Biochemist: The target is a phage tail assembly chaperone from Ligilactobacillus acidipiscis: MKIKVEQFKKTPFEVKASNKNVTAAYELQLNFAKVSQKMEQEDIDPMDIMQLNLDTTNHVIQFVCDILKLNDKQKDILEDMETQETTELATRISMRLMGMSEAEIASANEDKNGEEESPKK

The starting nanobody, numbered sequentially rather than by an antibody scheme, is: QVKLEESGGGSVQTGGSLRLTCAASGRTISGYTMGWFRQAPGKEREFVSGIRRKGSTTGYADSVKGRFTISRDNAKNTVDLQMNSLKPEDTAIYYCAAVGVEKRGGFPIYLNYWGQGTQVTVSS

Predicted starting complex, target first:
């Protein structure tokens, strides 16, 4: 599949929907779901949430590097990105590997225009 | 977008105190779980303290319990870390972090933000 990431280059990345890449996408989304689940538990120790967040931050960087096969210059660009930008990129790549189209992802993001809810609710 | 900026770092002697502030801009952090991490040279970043969205639940690493106190002021959009009885082993760059989840088109969207860090140096 072709994934366009203009921060790194003008031409799309060629990404295989291989078993390895698809498994990595599901593992990333599982980590996001673990944090979301803990956030819903009001009495959970924030240490558990924050430690998962640190682990997830590191996982996101590794996922983008591995899936896109970034060269050293592109890794430098990634390191200079804001953390949320990197997380949004990893989210889009993982959704593409899980079978969503760019149009489906864009449509899902547009739904937030009518809802500015608290992250926990 | 949320942007996090730490302040209040500096140099103190053993037994001294410092107060770190994490100021957020762009969005209110009232719905976010907030935390402090630290990283000493040659070591991995480690958890220090965290606070849930309403301030009702706090957490501390064992190494700082009884010495550090986390608090938040949602009206000022800030999180503070009061550090008392400082030791040389507390020397590190201290990072603020925020975690949230939003729903967009039925999908949970992970939101994470990190500050740039502030240096704390504790001399003998």
């Amino acid at each position: 599949m072709k994934i366009k990431v203009e921060q790194f280059k003008k031409t799309p990345f060629e990404v295989k929907a291989s078993n390895k890449n698809v498994t990595a996408a599901y593992e990333l989304q599982l980590n996001f779901a673990k944090v979301s689940q803990k956030m819903e538990q009001e009495d959970i120790d924030p240490m558990d949430i924050m430690q998962l967040n640190l682990d997830t931050t590191n996982h996101v960087i590794q996922f983008v590097c591995d899936i896109l096969k970034l060269n050293d210059k592109q890794k430098d660009i990634l390191e200079d990105m804001e953390t949320q930008e990197t997380t949004e990129l990893a989210t889009r790549i993982s959704m593409r590997l899980m079978g969503m189209s760019e149009a489906e992802i864009a449509s899902a993001n547009e739904d937030k225009n009518g809802e500015e809810e608290s992250p926990k609710k | 977008q949320v942007k996090l900026e730490e302040s209040g770092g500096g140099s103190v002697q053993t037994g001294g105190s410092l107060r770190l502030t994490c100021a957020a801009s762009g969005r209110t952090i009232s719905g976010y779980t907030m935390g402090w991490f630290r990283q000493a040279p040659g070591k991995e970043r480690e958890f220090v303290s965290g606070i849930r969205r309403k301030g009702s639940t706090t957490g501390y690493a064992d190494s700082v319990k009884g010495r550090f106190t986390i608090s938040r002021d949602n009206a000022k959009n800030t999180v503070d870390l009061q550090m008392n009885s400082l030791k040389p082993e507390d020397t590190a760059i201290y990072y603020c972090a925020a975690v949230g989840v939003e729903k967009r088109g039925g999908f949970p969207i992970y939101l994470n933000y990190w500050g740039q860090g502030t240096q704390v140096t504790v001399s003998s």

How does it sit?

Structural biologist: Across a mostly helical surface. Binder T33, F37, F47 and V99 cover a hydrophobic patch around target I49 and M50. In CDR2, R52 hydrogen-bonds to the target backbone at M39 and Q41. In CDR3, Y110 lies against target F32 and V35, while N112 hydrogen-bonds to target T57 and T87. All structures and binding effects here are computed, not measured.

Biochemist: With that as the reference, how does R52D/R53D/T57W/F107R fare in the first round?

Structural biologist: It is predicted to fare worse. Binder D52 loses arginine's backbone hydrogen bonds, and R107 gives up phenylalanine's packing on target M95 and M100. Either loss could outweigh W57's new contact with target D43.

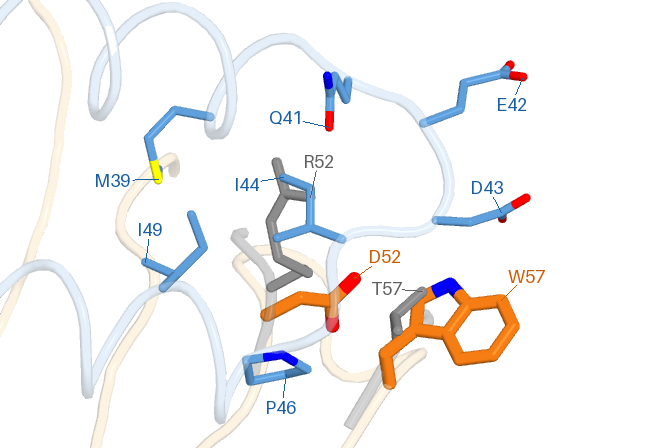
R52D and T57W near target M39, Q41, D43 and P46, with old side chains gray, new ones orange and target residues blue. Only one of the repeated predictions is pictured each time, with dashes for its possible hydrogen bonds; a bond that most other predictions lack is treated as absent in the text.

Biochemist: Up, down or flat after G35W/G50L/R52W/R53W?

Structural biologist: Sharply down, in the prediction. All the new side chains find contacts, but the pose shifts and binder F37 leaves target M50. Bulk replacing the glycines in CDR1 and CDR2 may crowd the hydrophobic patch.

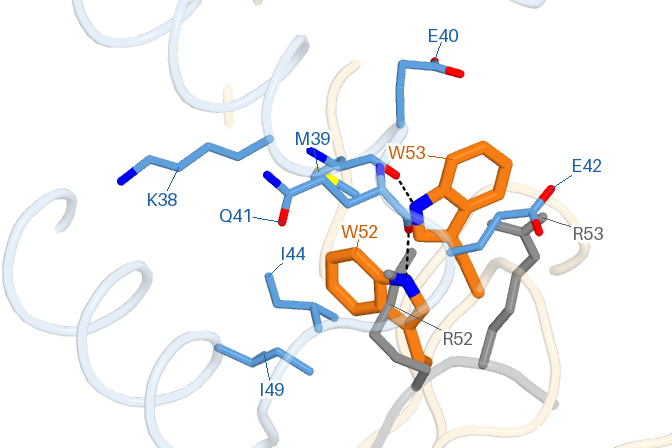
R52W and R53W near target M39, E40, Q41 and I49.

Biochemist: Which binds more tightly, R53D/I109V or the reference?

Structural biologist: The variant, by prediction, so it becomes the reference. Binder R53 only grazes target M39, and I109 target T91 and M95. Neither replacement makes a steady contact, so the contacts don't explain the gain.

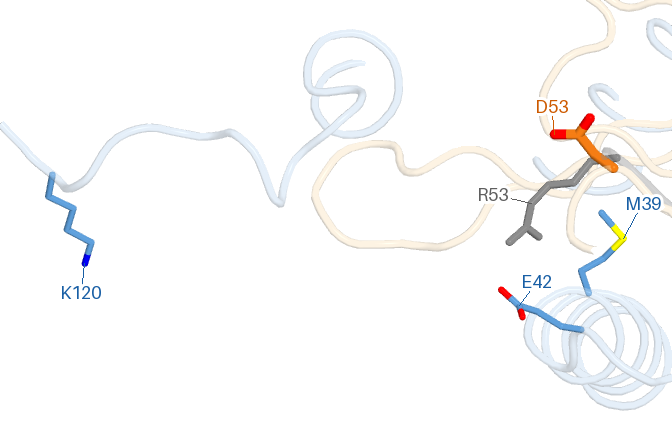
R53D near target M39 and E42.

Biochemist: Does G59T/E102I/G105T/N112H cost us anything?

Structural biologist: Yes, a lot of predicted binding. In CDR3, I102 loses glutamate's salt bridge to target K112, and T105 loses glycine's backbone hydrogen bond to target A108. Binder H112 keeps asparagine's partners and T59 adds a bond to target D45, evidently without compensating.

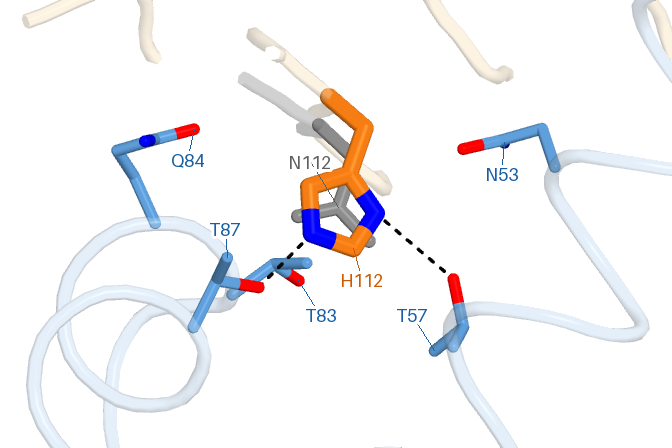
N112H near target N53, T57, Q84 and T87.

Biochemist: How does G50T/L111I compare?

Structural biologist: It is predicted to fare far worse. Binder T50 packs on target P46, M47 and M50, and I111 on target Q84, where the old residues hardly touch. Added contact doesn't explain a loss, though position 50 may have little room for a side chain.

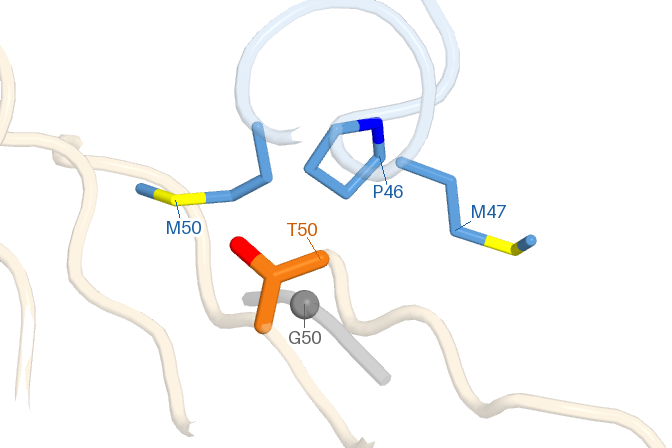
G50T near target P46, M47 and M50.

Biochemist: Which way does binding go after I51V/Y113F?

Structural biologist: Flat, as modelled, so the reference stays. Binder position 51 skims target P46 either way, and F113 packs on target Q84 as tyrosine does, suggesting the hydroxyl is dispensable.

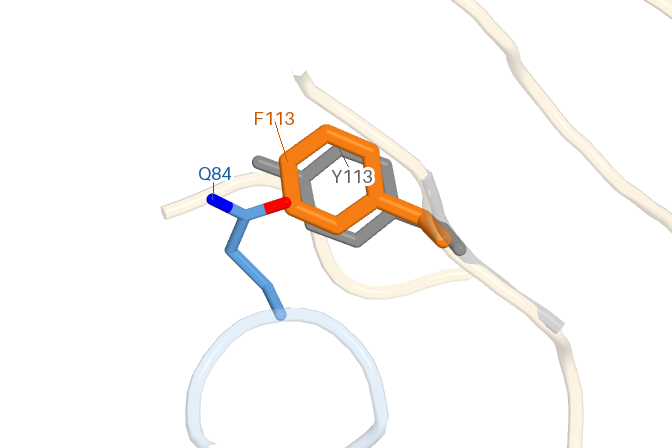
Y113F beside target Q84.

Biochemist: Which holds tighter, E102D/G105I/Y110I/N112R or the reference?

Structural biologist: The reference is expected to. The pose shifts, and binder R112 loses asparagine's hydrogen bonds to target T57, Q84 and T87. The bonds from binder 102 to target K112, 105 to A108 and 110 to N53 also go, so no single edit can be blamed.

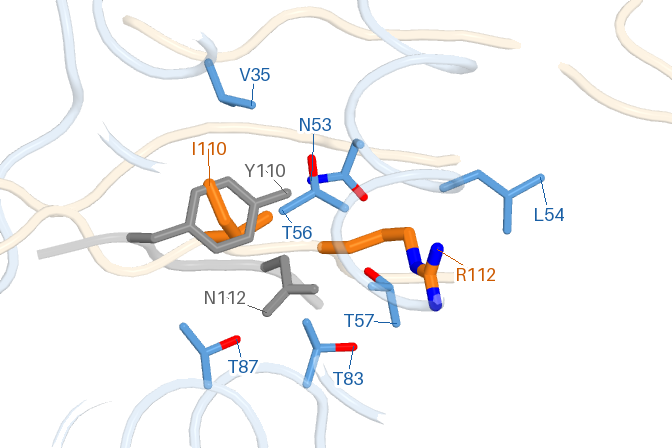
Y110I and N112R near target V35, N53, T57 and T87.

Biochemist: Is there a price for T33Y/I51N/T58S/G100S?

Structural biologist: Yes, a large predicted loss. Binder T33 in CDR1 packs on target I49 and M50, whereas Y33, in a shifted pose, only brushes target M98. The other new residues make no steady contact. Tyrosine may be too large for that patch.

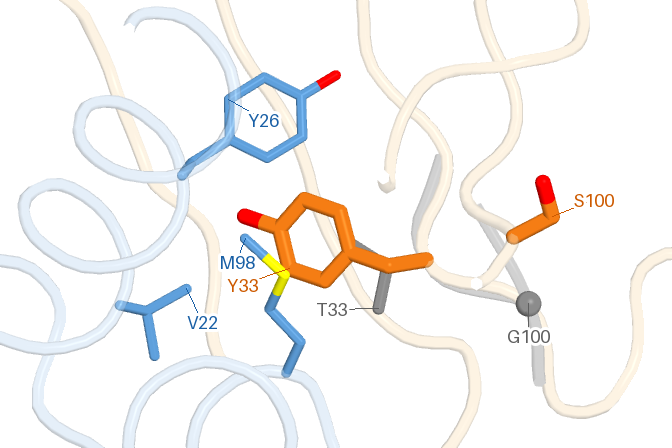
T33Y and G100S with target V22, Y26 and M98, the old binder laid onto the new pose.

Biochemist: How does Y32F/K54G fare?

Structural biologist: About equally in the prediction, so it isn't kept. Binder position 32 has no steady contact either way. G54 drops lysine's salt bridge to target E42, which therefore seems to contribute little.

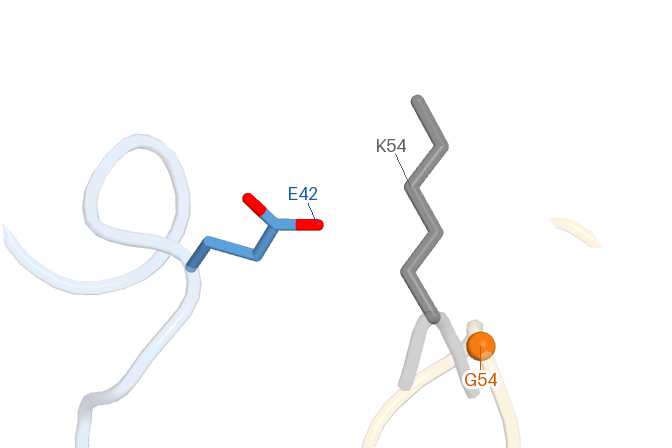
K54G beside target E42.

Biochemist: Up, down or flat with G31I/T58I/R104D/N112H?

Structural biologist: Far down by prediction, with no reliable pose to read contacts from. In the reference, binder R104 pairs with target E88, so aspartate there could turn attraction into repulsion.

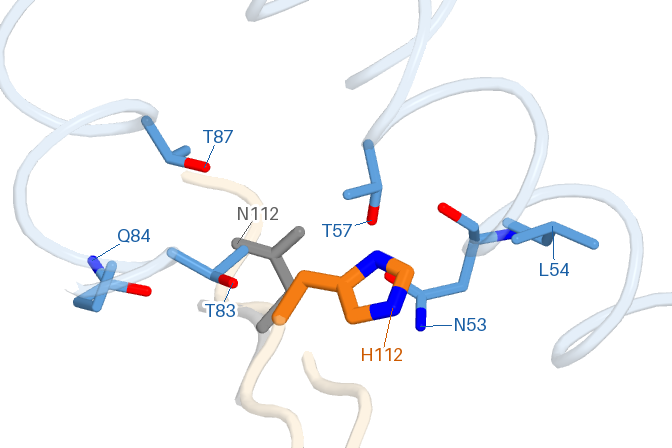
N112H near target T57, Q84 and T87, the variant laid onto the earlier design's pose.

Biochemist: Compare Y32W/G59H/G100Y/L111F with the reference. Which binds better?

Structural biologist: The reference, by a wide computed margin. Binder H59 gains a hydrogen bond to target D45 and F111 packs on target Q84, while W32 and Y100 add little. Binder V99 slips off target I49, but that hardly explains so large a drop.

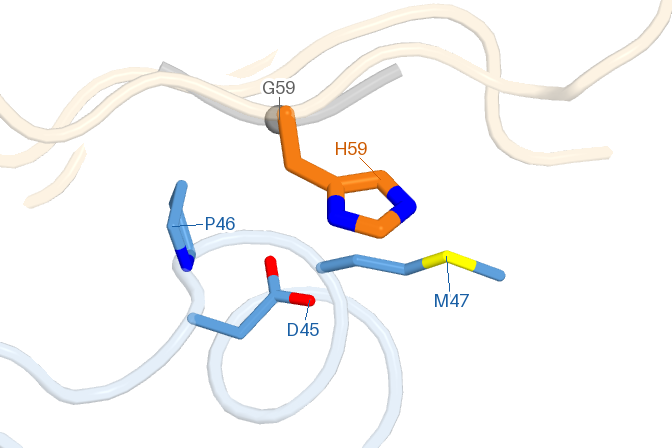
G59H near target D45, P46 and M47.

Biochemist: Do we lose anything with G35D/R52Q/G59A/V99M?

Structural biologist: Yes, predicted binding falls steeply. The pose shifts, binder Q52 lacks arginine's backbone hydrogen bonds, and M99 trades target I49 and M50 for V35 and M39. D35 also puts a charge near the hydrophobic patch, which is probably unfavorable.

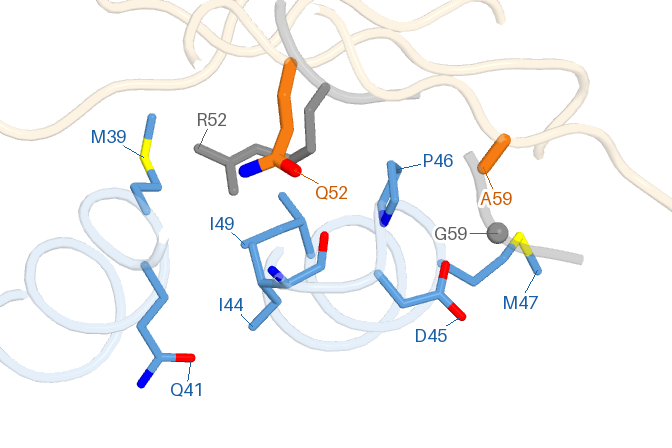
R52Q and G59A near target M39, Q41, P46 and M47.

Biochemist: How does G35K/G59D/L111F/Y113H do?

Structural biologist: Far worse in the prediction, and its placement is too uncertain to assign contacts. In the reference, binder G35 lies by target M50 and G59 by target D45, plausibly poor places for a lysine and another acid, respectively.

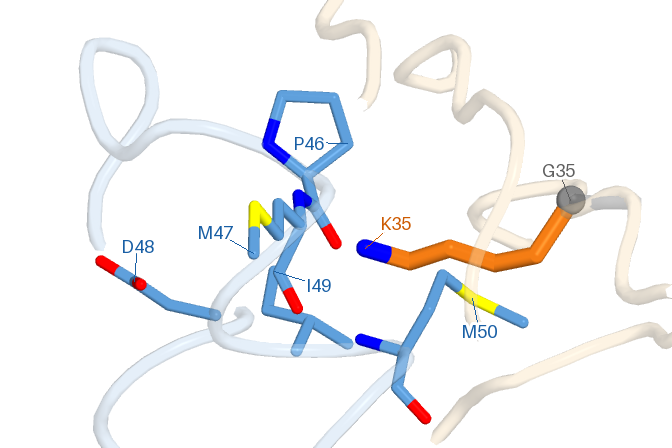
G35K near target I49 and M50, the variant laid onto the earlier design's pose.

Biochemist: Does binding rise, fall or hold after R52K/Y113L?

Structural biologist: It is predicted to fall. Binder K52 keeps the backbone hydrogen bonds to target M39 and Q41 but loses packing on target I49, and L113 still meets target Q84. Similar contacts may hide a poorer fit at either site.

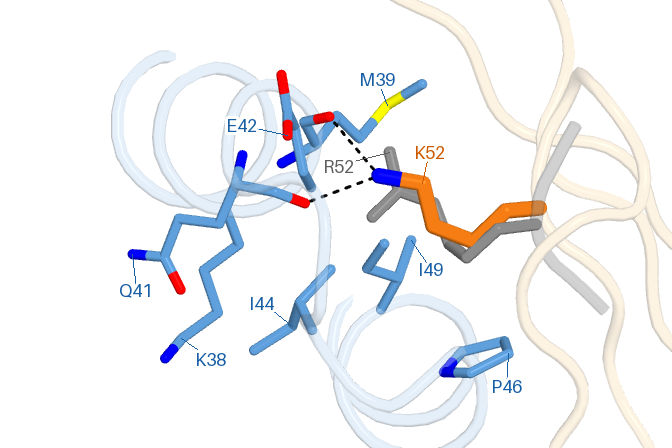
R52K near target M39, Q41, I44 and I49.

Biochemist: Which is the tighter binder, I51S/R104Y or the reference?

Structural biologist: The reference, by far, as modelled. Binder Y104 packs broadly around target T91 and M95 but forfeits the salt bridge to target E88, and binder N112 loses its backbone bond to target Q84. The charge may matter, though S51, still skimming target P46, could also unsettle the nanobody's core.

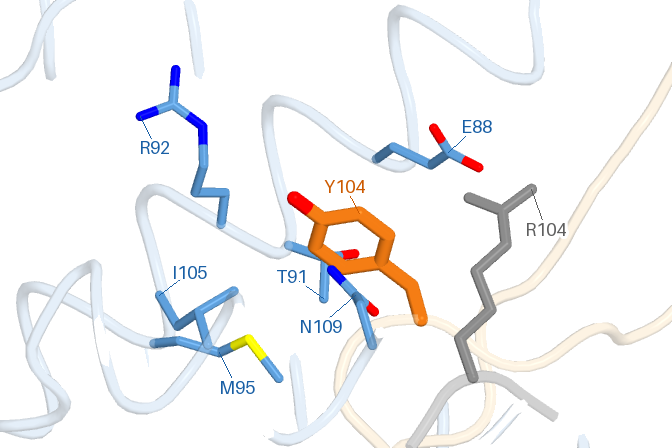
R104Y near target E88, T91 and M95, the old binder laid onto the new pose.

Biochemist: Does K54S/Y110L cost us binding?

Structural biologist: No, it gains predicted binding and becomes the reference. Binder L110 keeps the packing on target F32, V35 and T56 without tyrosine's bond to target N53, so hydrophobic contact may be what counts there. S54 gives up the salt bridge to target E42, while binder R52 and T57 gain bonds to that residue's backbone. Either edit could be responsible.

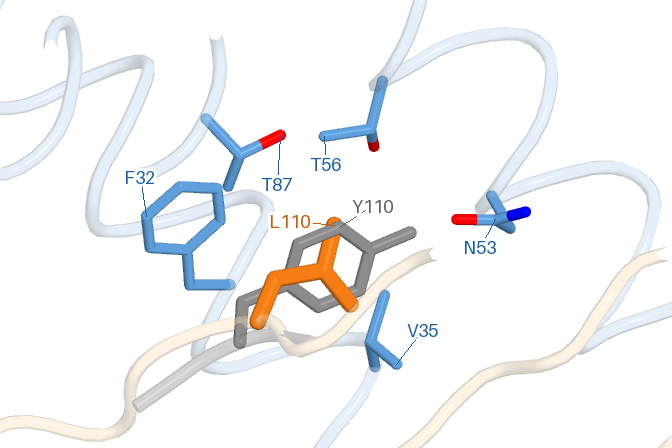
Y110L near target F32, V35, N53 and T56.

Biochemist: How does Y32F/R52N/D53R/P108L fare?

Structural biologist: Better, by prediction, and all these edits carry forward. Binder N52 swaps arginine's spread of backbone bonds for hydrogen bonds to target E42's side chain and backbone. The restored R53 bonds to target M39's backbone and forms a salt bridge with target E40, so the pair may share the old arginine's job. Binder L108 keeps proline's packing on target F32 and A33 and adds a backbone bond to target Q29. Binder F32 merely grazes target M39.

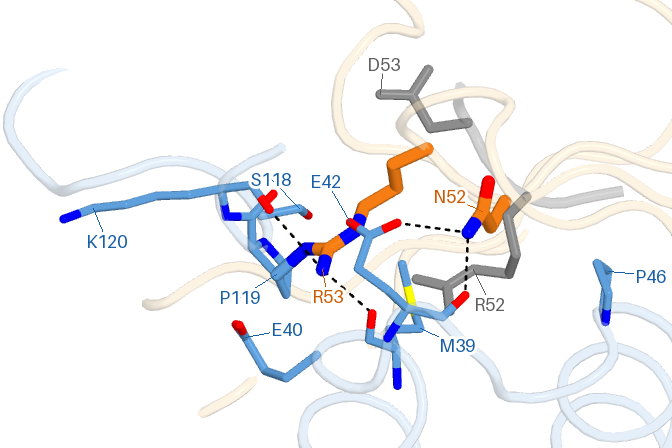
R52N and D53R near target M39, E40 and E42.

Biochemist: Up, down or flat after N52S/L111D?

Structural biologist: Down, in the prediction. Binder S52 loses the bonds to target E42, perhaps being too short. D111 replaces a leucine that skims target Q84 and sits near target E88, where like charges should repel.

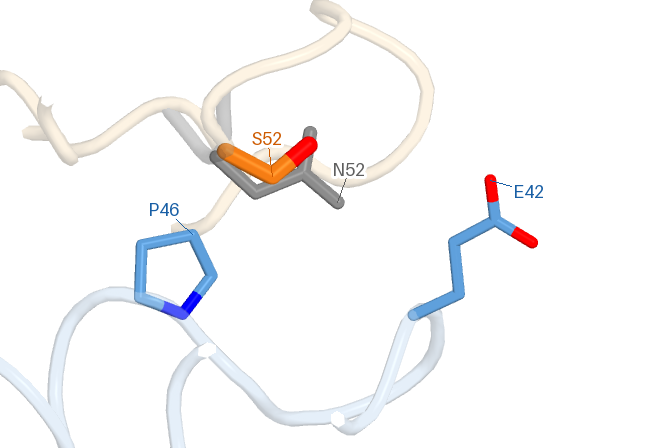
N52S near target E42 and P46.

Biochemist: Which design is best overall?

Structural biologist: The one carrying Y32F/R52N/K54S/P108L/I109V/Y110L, predicted to bind far better than the start, with a confidently modelled interface: QVKLEESGGGSVQTGGSLRLTCAASGRTISGFTMGWFRQAPGKEREFVSGINRSGSTTGYADSVKGRFTISRDNAKNTVDLQMNSLKPEDTAIYYCAAVGVEKRGGFLVLLNYWGQGTQVTVSS

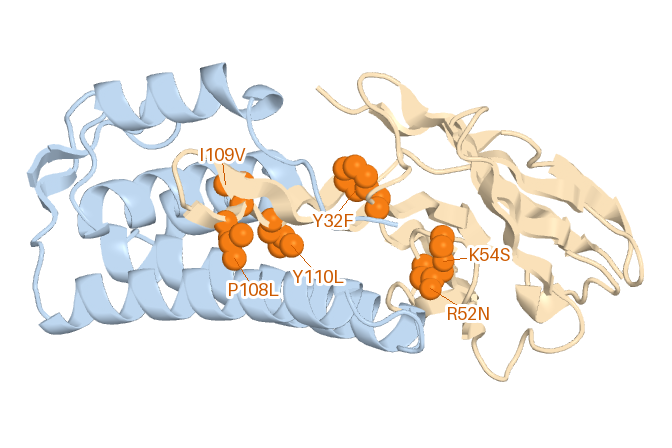
The whole final complex, target pale blue and binder pale orange, with side chains that differ from the start as orange spheres.

Biochemist: So what does this target want from a binder?

Structural biologist: The predictions favor hydrophobic cover edged with well-placed polar groups. Binder T33, F37, F47, V99 and W114 cover the target stretch from P46 to L54. Leucines at binder 108 and 110 suit target F32, and binder F107 meets target M95, M98 and M100. In CDR2, short polar N52, S54, S56 and T57 hydrogen-bond to target E42. Binder R53 and R104 pair with target E40 and E88, and binder N112 bonds to target N53, T57 and Q84.

They disfavor replacing binder glycines 35, 50 and 59, enlarging T33, removing the charge at 104 or putting an acid at 111. Those edits all come in combinations, so individual blame is uncertain, but extra contact alone is no guide to better predicted binding.